User: The target is a bacterial nucleotidyltransferase domain-containing protein, and the binder is a 72-residue minibinder.

Target sequence: MVQALVDVADPEQVILFGSRGRGDQRETSDVDLIVVESQPFRPGRSRHEEILRLMAALRPFGVPTDVLVYSSDEVEYWRSSINHVLARALREGKVLYERAE

Starting design: MSRAEKRRALRALIRELRRVARILLGSENFEVDLARVSRSIIRYGVESLGIAREDLEEAIREARKSIEAARQ

Predicted complex (target, then binder):
Amino acid sequence: MVQALVDVADPEQVILFGSRGRGDQRETSDVDLIVVESQPFRPGRSRHEEILRLMAALRPFGVPTDVLVYSSDEVEYWRSSINHVLARALREGKVLYERAE
Amino acid sequence: MSRAEKRRALRALIRELRRVARILLGSENFEVDLARVSRSIIRYGVESLGIAREDLEEAIREARKSIEAARQ
Repeated sequence: MVQALVDVADPEQVILFGSRGRGDQRETSDVDLIVVESQPFRPGRSRHEEILRLMAALRPFGVPTDVLVYSSDEVEYWRSSINHVLARALREGKVLYERAE
Repeated sequence: MSRAEKRRALRALIRELRRVARILLGSENFEVDLARVSRSIIRYGVESLGIAREDLEEAIREARKSIEAARQ
């Protein structure tokens, strides 16, 4: 699962969040993922097309997933926010993958 | 964001949804993938852009009706 995202997107990080990230999940809970990518989202690079691309890569694993994609500049922007999903995920989630460089 | 900026951002998100729908045309996974992207748009619009969830849900509902009608 994580390796499929690494192969497709070469992300900086993959973070499990939501109930599974907190450890209070039920068996039927979605797998909630944040994928952090280096390249900013700007005209010509659609966030939601990228989400679609990553969902397609995860489809063979047959597990319900909810994927969010943020760029590293957005992570730095939201890191200090109390309530933004990125800030909550960074505090409470589990880092499943982090690029060495 | 001002109210006007939020309205522009909402329209931009709906344009993204329509692009995704065009990419998905003919896909066996059209309904599932469109629903999942719709949920992600709502979360992004609320969390990152401060758009009211109700406004996103309404706009997405109308866009999906239009997309489905065009598929017929």

How does the design sit on the target?

Reply: It uses two helices. The first lies against the target's His48, Glu49 and Leu52. The second runs from the target's Met55 and Arg59, across the strand carrying Asp66 to Tyr70, to His84 and Val85. All structures and outcomes here are computed, with each effect judged from a model's assessment of the interface and nothing measured in a lab.

User: What does Val20Thr do in the binder's first helix?

Reply: The modelled interface deteriorates sharply, so the starting design remains the baseline. Val20 packs against the target's His48 and Glu49, while the variant has no reliable pose. Threonine is similar in size but replaces a methyl with a hydroxyl, which suggests that this spot tolerates polarity poorly.

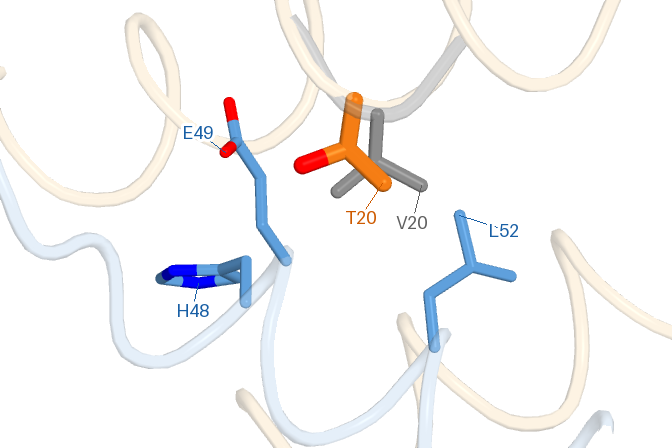
Val20Thr beside the target's His48, Glu49 and Leu52, with the old side chain gray, the new one orange and target residues blue. These views use one predicted model apiece and draw its polar contacts as dashes; some don't hold up in repeat predictions, and the text doesn't count them.

User: And Ile41Met, in the second helix?

Reply: This variant is predicted to bind better and becomes the baseline. Both side chains rest on the target's His48, but nearby the binder's Glu16 adds contacts with the target's Ser46 and Arg47 backbone, and its Val37 reaches the target's Leu52. Flexible, unbranched methionine may let the helices settle more closely.

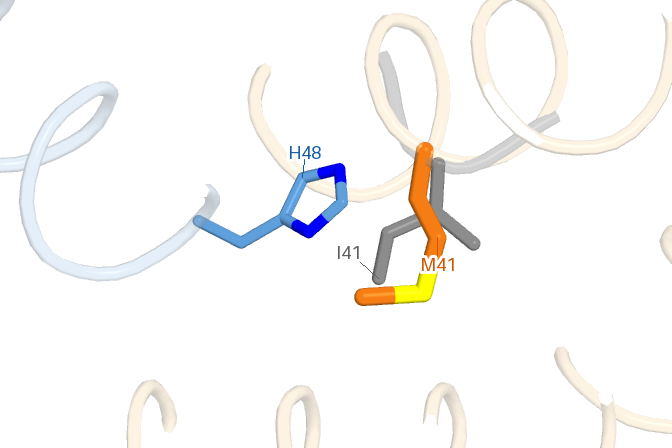
Ile41Met with the target's His48.

User: What about Ile23Val?

Reply: It is predicted to bind more weakly and is dropped. Ile23 touches the target's Glu49 and Leu52, whereas valine reaches only Leu52. The extra carbon probably helps cover this face of the target helix.

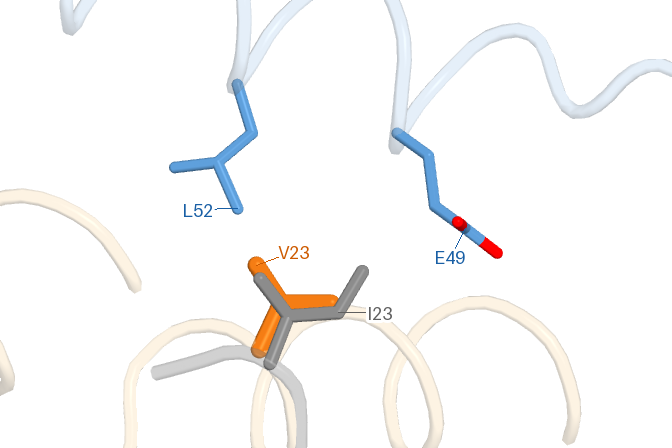
Ile23Val with the target's Glu49 and Leu52.

User: How does Asp33Trp fare?

Reply: The mutation is predicted to impair binding, so Asp33 stays. Aspartate packs against the target's Leu52 and forms a salt bridge with Arg59. Tryptophan lies across Met55, Ala56 and Arg59 instead, and the binder's Asn29 loses touch with that arginine. The larger surface apparently cannot replace the charge pairing.

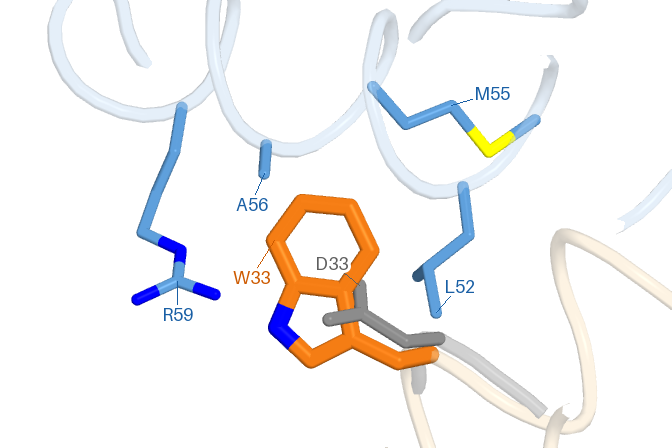
Asp33Trp with the target's Leu52, Met55, Ala56 and Arg59.

User: What happens with Glu47Asp, farther along the second helix?

Reply: The modelled interface improves, and Asp47 joins the baseline. Glutamate touches the target's Val85, hydrogen-bonds to its backbone and pairs with Arg88. The shorter aspartate gives up those polar links and nestles against His84 and Val85. The binder's Asp33 and Val37 also gain contact with the target's Met55, while its Arg39 takes over from Ser40 and Arg43 at the target's Asp66. The benefit may come from this reseating of the helix.

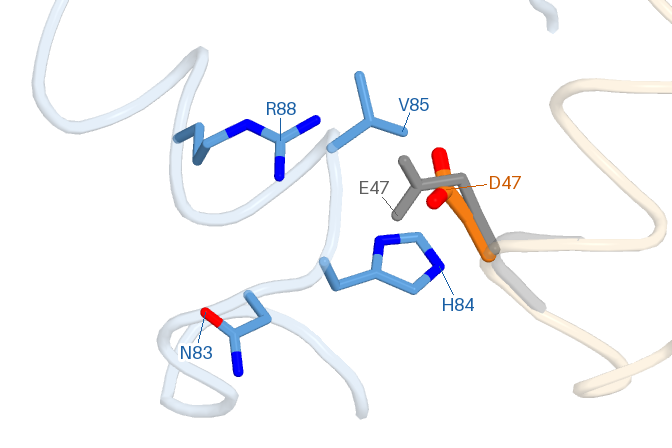
Glu47Asp with the target's Asn83, His84, Val85 and Arg88.

User: And Val37Phe?

Reply: It is predicted to bind far worse and is set aside. Val37 fits among the target's His48, Leu52 and Met55, and with phenylalanine the model finds no convincing arrangement. The ring is probably too large for the space.

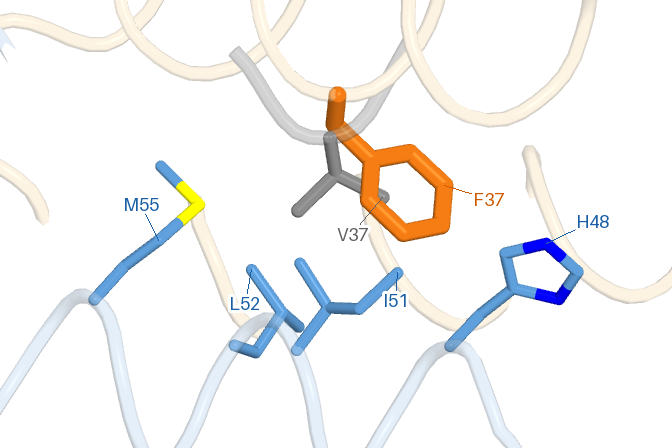
Val37Phe with the target's His48, Ile51, Leu52 and Met55.

User: What about Glu16Leu together with Arg19Asn?

Reply: The pair is predicted to impair binding severely, and neither is kept. Glu16 hydrogen-bonds to the target's Ser46 and His48 and to the backbone of Arg47 and His48, while Arg19 forms a salt bridge with Glu49. The variant has no dependable pose. Leucine cannot make those hydrogen bonds and asparagine lacks the charge, but their separate costs are unknown.

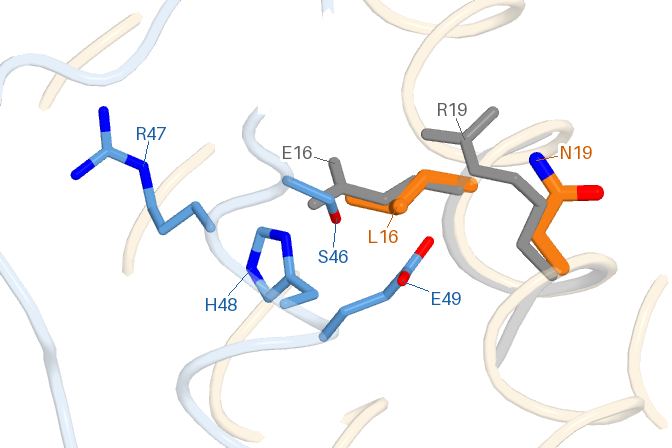
Glu16Leu and Arg19Asn, laid onto the earlier design's pose, with the target's Ser46, Arg47, His48 and Glu49.

User: What does Asp47Pro do?

Reply: Predicted binding is about the same, so the baseline keeps aspartate. Proline still touches the target's His84 but no longer Val85, and the binder's Arg43 regains a salt bridge with the target's Asp66. A negative charge seems dispensable at position 47.

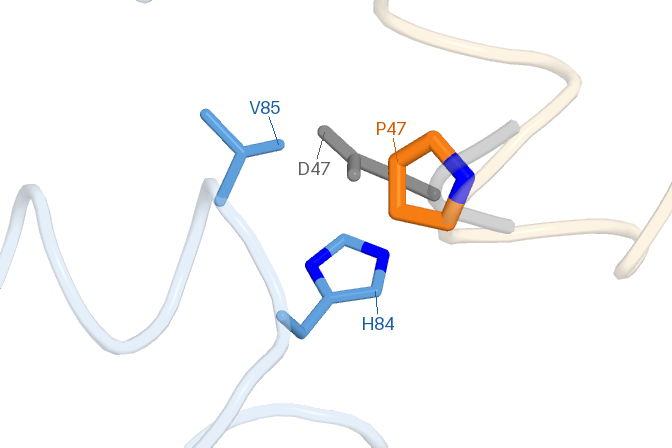
Asp47Pro with the target's His84 and Val85.

User: And Tyr44Asp?

Reply: The modelled interface comes out roughly level, and Tyr44 is retained. Tyrosine hydrogen-bonds to the target's Arg47 and packs against Arg47, His48 and Tyr70. Aspartate contacts only Tyr70, now with a hydrogen bond. The binder's Glu16 loses its hydrogen bonds to the target's Arg47 and His48, but new links from the binder's Arg43 to Asp66 and its Asp47 to the Val85 backbone may compensate.

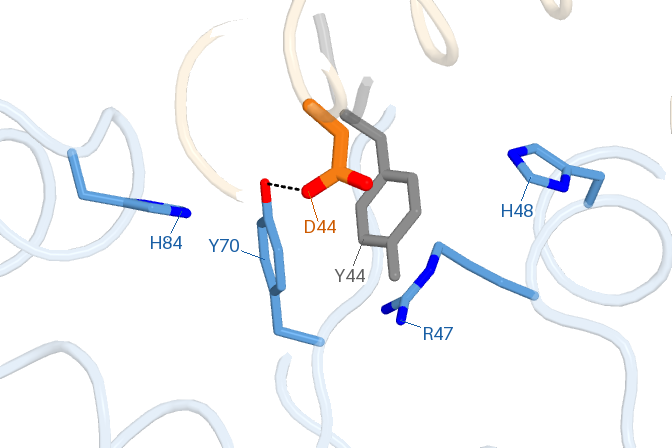
Tyr44Asp with the target's Arg47, His48, Tyr70 and His84.

User: How about Asn29Tyr, in the connecting loop, with Arg39Lys?

Reply: Together they are predicted to bind more tightly, and both enter the baseline. Tyr29 still lies against the target's Arg59, though without asparagine's hydrogen bond. Arg39 pairs with the target's Asp66 alone, whereas Lys39 bridges Asp30 and Asp66. The binder's Arg36 also gains contact with the target's Thr65, and its Asp47 bonds to the Val85 backbone. Lysine may fit the acidic patch better, but either mutation could be responsible.

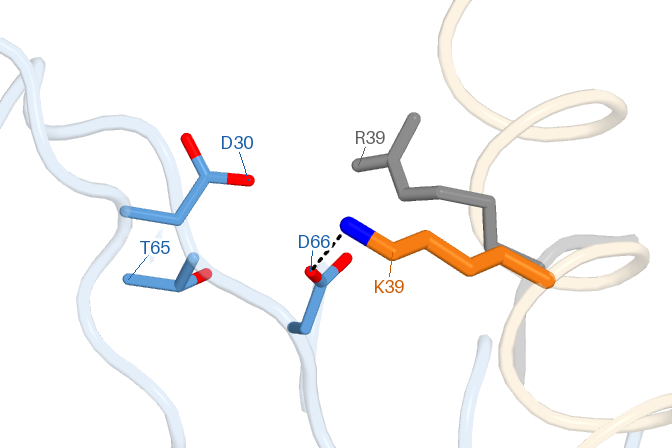
Arg39Lys with the target's Asp30, Thr65 and Asp66.

User: What is the effect of Arg36His?

Reply: Predicted binding becomes much weaker, so Arg36 stays. It forms salt bridges with the target's Asp30 and Asp66, packs along Met55, Pro64 and Thr65, and hydrogen-bonds to the Thr65 backbone. Histidine keeps only Met55, presumably because it is too short and mostly uncharged.

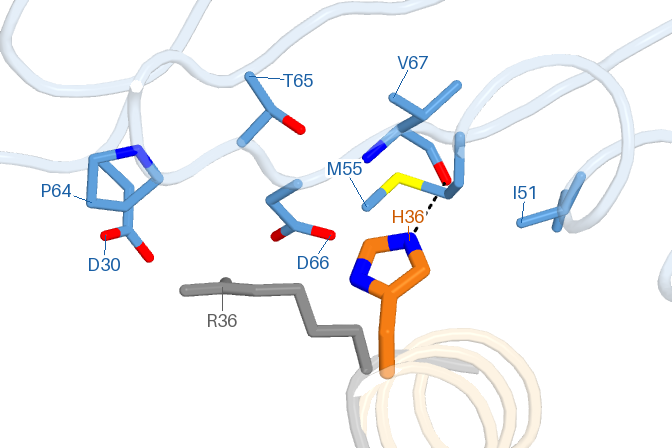
Arg36His with the target's Asp30, Ile51, Met55, Pro64, Thr65, Asp66 and Val67.

User: And Ser48Asp on the binder?

Reply: The modelled interface deteriorates, and the variant is dropped. Serine hydrogen-bonds to the target's His84. Aspartate keeps that bond, adds another to Tyr70 and touches Trp78, yet the binder's Ser40 loses its bond to the target's Val67 backbone, and its Arg36 and Arg43 lose some packing. The larger, charged group may push the helix out of position.

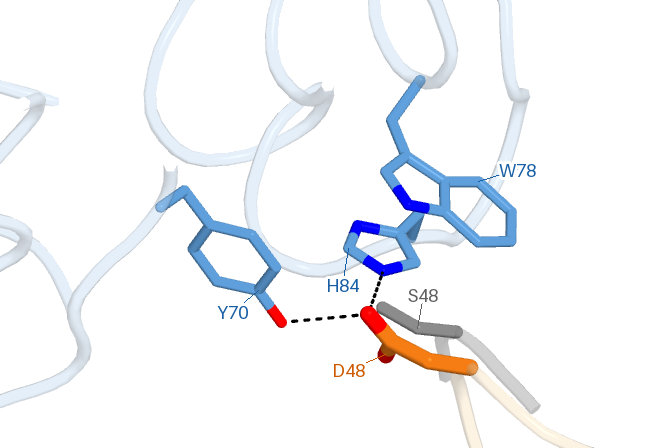
Ser48Asp with the target's Tyr70, Trp78 and His84.

User: What about Leu13Phe with Lys39Arg?

Reply: This variant is predicted to bind much worse and is not carried forward. Leu13 only grazes the target's His48, and phenylalanine makes no consistent contact. Arg39 keeps the target's Asp66 but loses Asp30, while the binder's Glu16 loses contacts along the target's Ser46 to His48. The ring may disturb the first helix, although the two mutations cannot be separated.

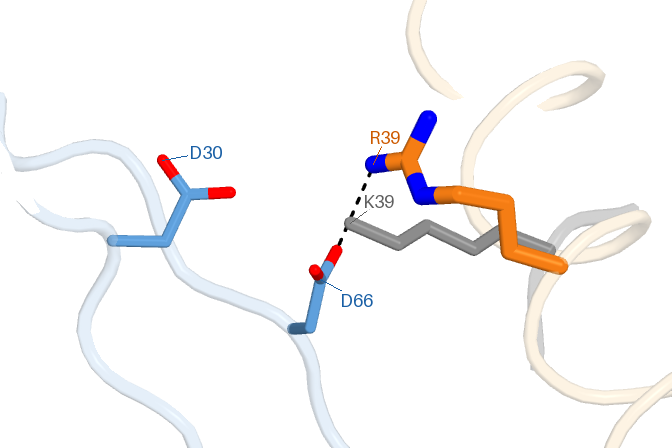
Lys39Arg with the target's Asp30 and Asp66.

User: How does Asp47Trp turn out?

Reply: Weaker binding is predicted, so aspartate remains. Tryptophan spreads over the target's Phe17, Leu68 and Val85, giving up aspartate's contact with His84 and its bond to the Val85 backbone. The binder's Ser48 also trades the target's His84 for Tyr70. Bulk here seems to displace this end of the helix.

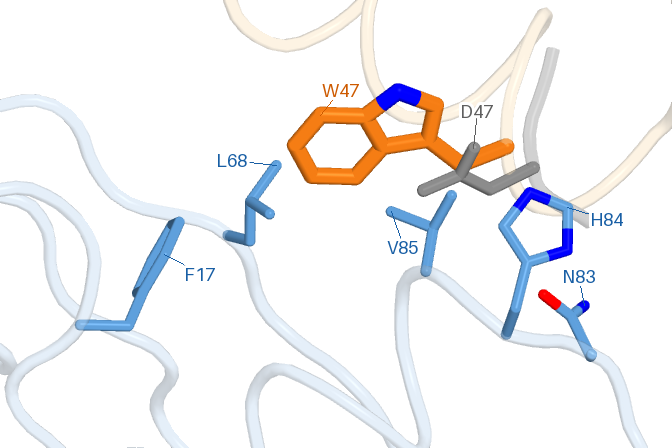
Asp47Trp with the target's Phe17, Leu68, Asn83, His84 and Val85.

User: And Arg43Asn?

Reply: The modelled interface deteriorates greatly, and the baseline stands. Arg43 lies against the target's Leu68 and Val85, while asparagine holds no lasting contact, and the binder's Arg36 and Asp47 lose packing too. Arginine has no salt bridge to the target in this baseline, so its long carbon chain is probably what counts.

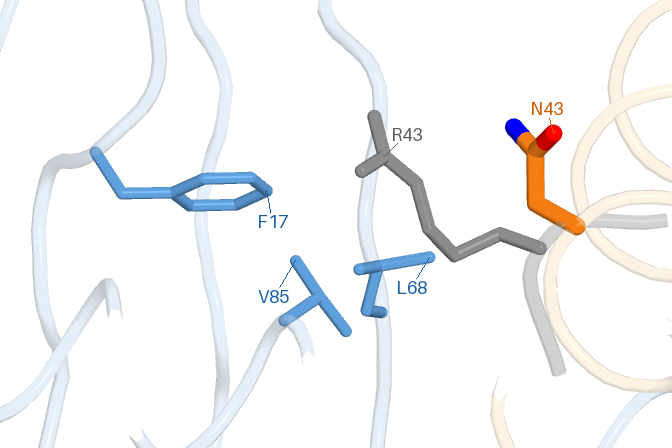
Arg43Asn with the target's Phe17, Leu68 and Val85.

User: What does Tyr29Phe do?

Reply: It leaves predicted binding essentially unchanged, and tyrosine stays. Either ring rests against the target's Arg59, so the hydroxyl appears to add little.

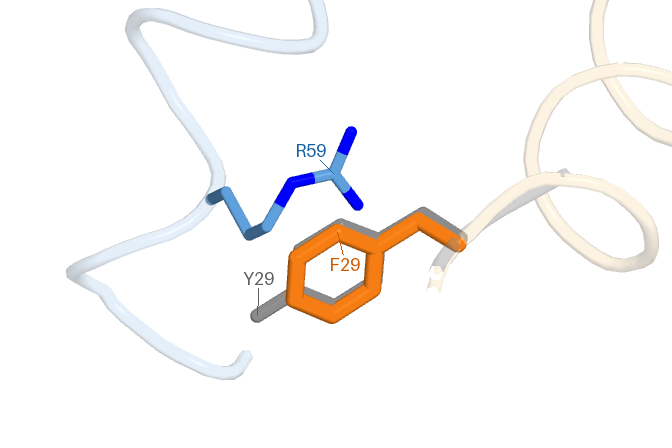
Tyr29Phe with the target's Arg59.

User: What about Ser48Ala?

Reply: It is predicted to bind far more weakly and is discarded. Alanine touches the target's Trp78 but cannot make serine's hydrogen bond to His84. The binder's Asp47 bonds to His84 through its own backbone and lets go of the target's Val85 backbone. Given the aspartate result, position 48 seems to need a side chain that is both small and able to hydrogen-bond.

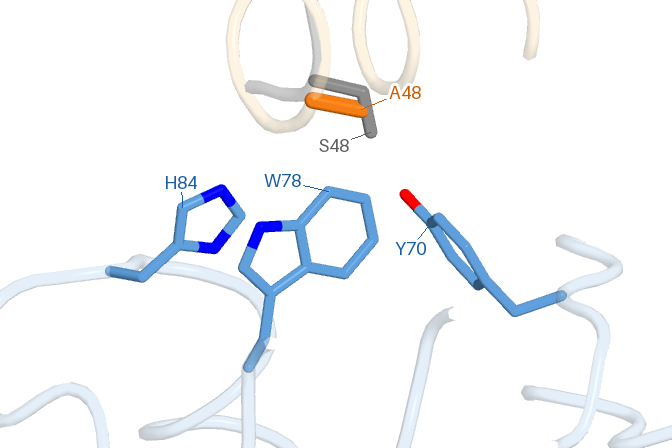
Ser48Ala with the target's Tyr70, Trp78 and His84.

User: And Val20Ala?

Reply: The mutation is predicted to impair binding, so valine stays. Alanine touches the target's Leu52 instead of His48 and Glu49, and the binder's Glu16 and Asp33 lose contacts. The cost is smaller than with threonine, suggesting that this site tolerates lost volume better than a polar group.

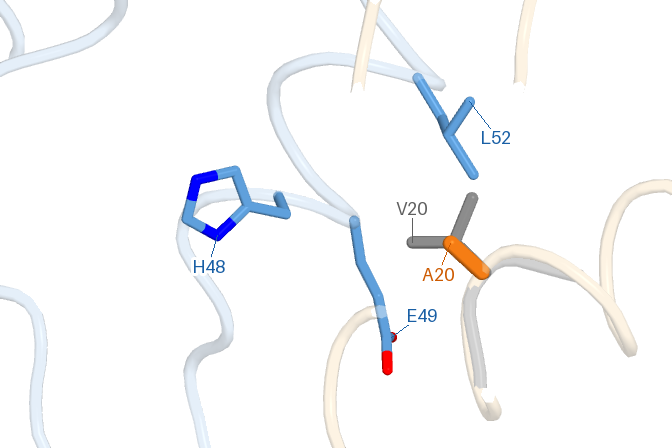
Val20Ala with the target's His48, Glu49 and Leu52.

User: Which design is best overall?

Reply: It is the baseline carrying Asn29Tyr, Arg39Lys, Ile41Met and Glu47Asp. It is predicted to bind far better than the starting design, and its interface is modelled with confidence.

Final design: MSRAEKRRALRALIRELRRVARILLGSEYFEVDLARVSKSMIRYGVDSLGIAREDLEEAIREARKSIEAARQ

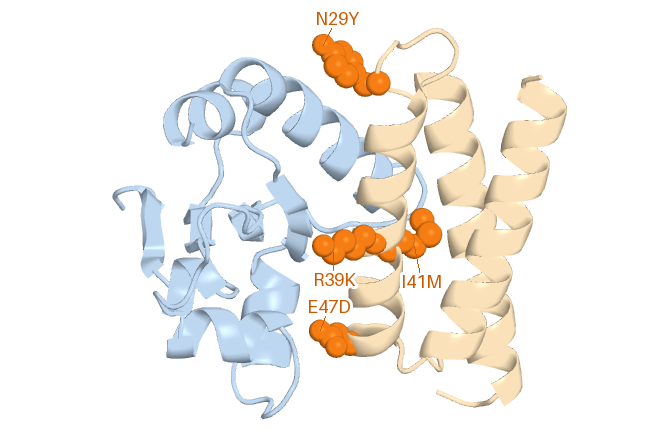
The whole final complex, with the target pale blue, the binder pale orange and the side chains that differ from the start as orange spheres.

User: What does this target want from a binder?

Reply: Along the target's His48, Glu49, Leu52 and Met55, the predictions favor closely fitted nonpolar side chains on the binder: valine at 20 and 37, isoleucine at 23 and methionine at 41. Polar partners border that patch, with the binder's Asp33 facing the target's Arg59, and its Glu16 and Arg19, tested only together, facing Ser46 to Glu49.

The target's acidic Asp30 and Asp66 are best met by the binder's Arg36, with Lys39 alongside, though lysine's own contribution is not isolated. The target's Leu68 and Val85 favor a long side chain at binder position 43, and its His84 favors serine at 48 and a compact residue at 47. Binder positions 29 and 44 accept the single substitutions tried with little change.

The predictions argue against large rings at binder positions 33, 37 and 47, shorter side chains at 20, 23, 36 and 43, a hydroxyl at 20, and either removing the hydroxyl or adding a negative charge at 48.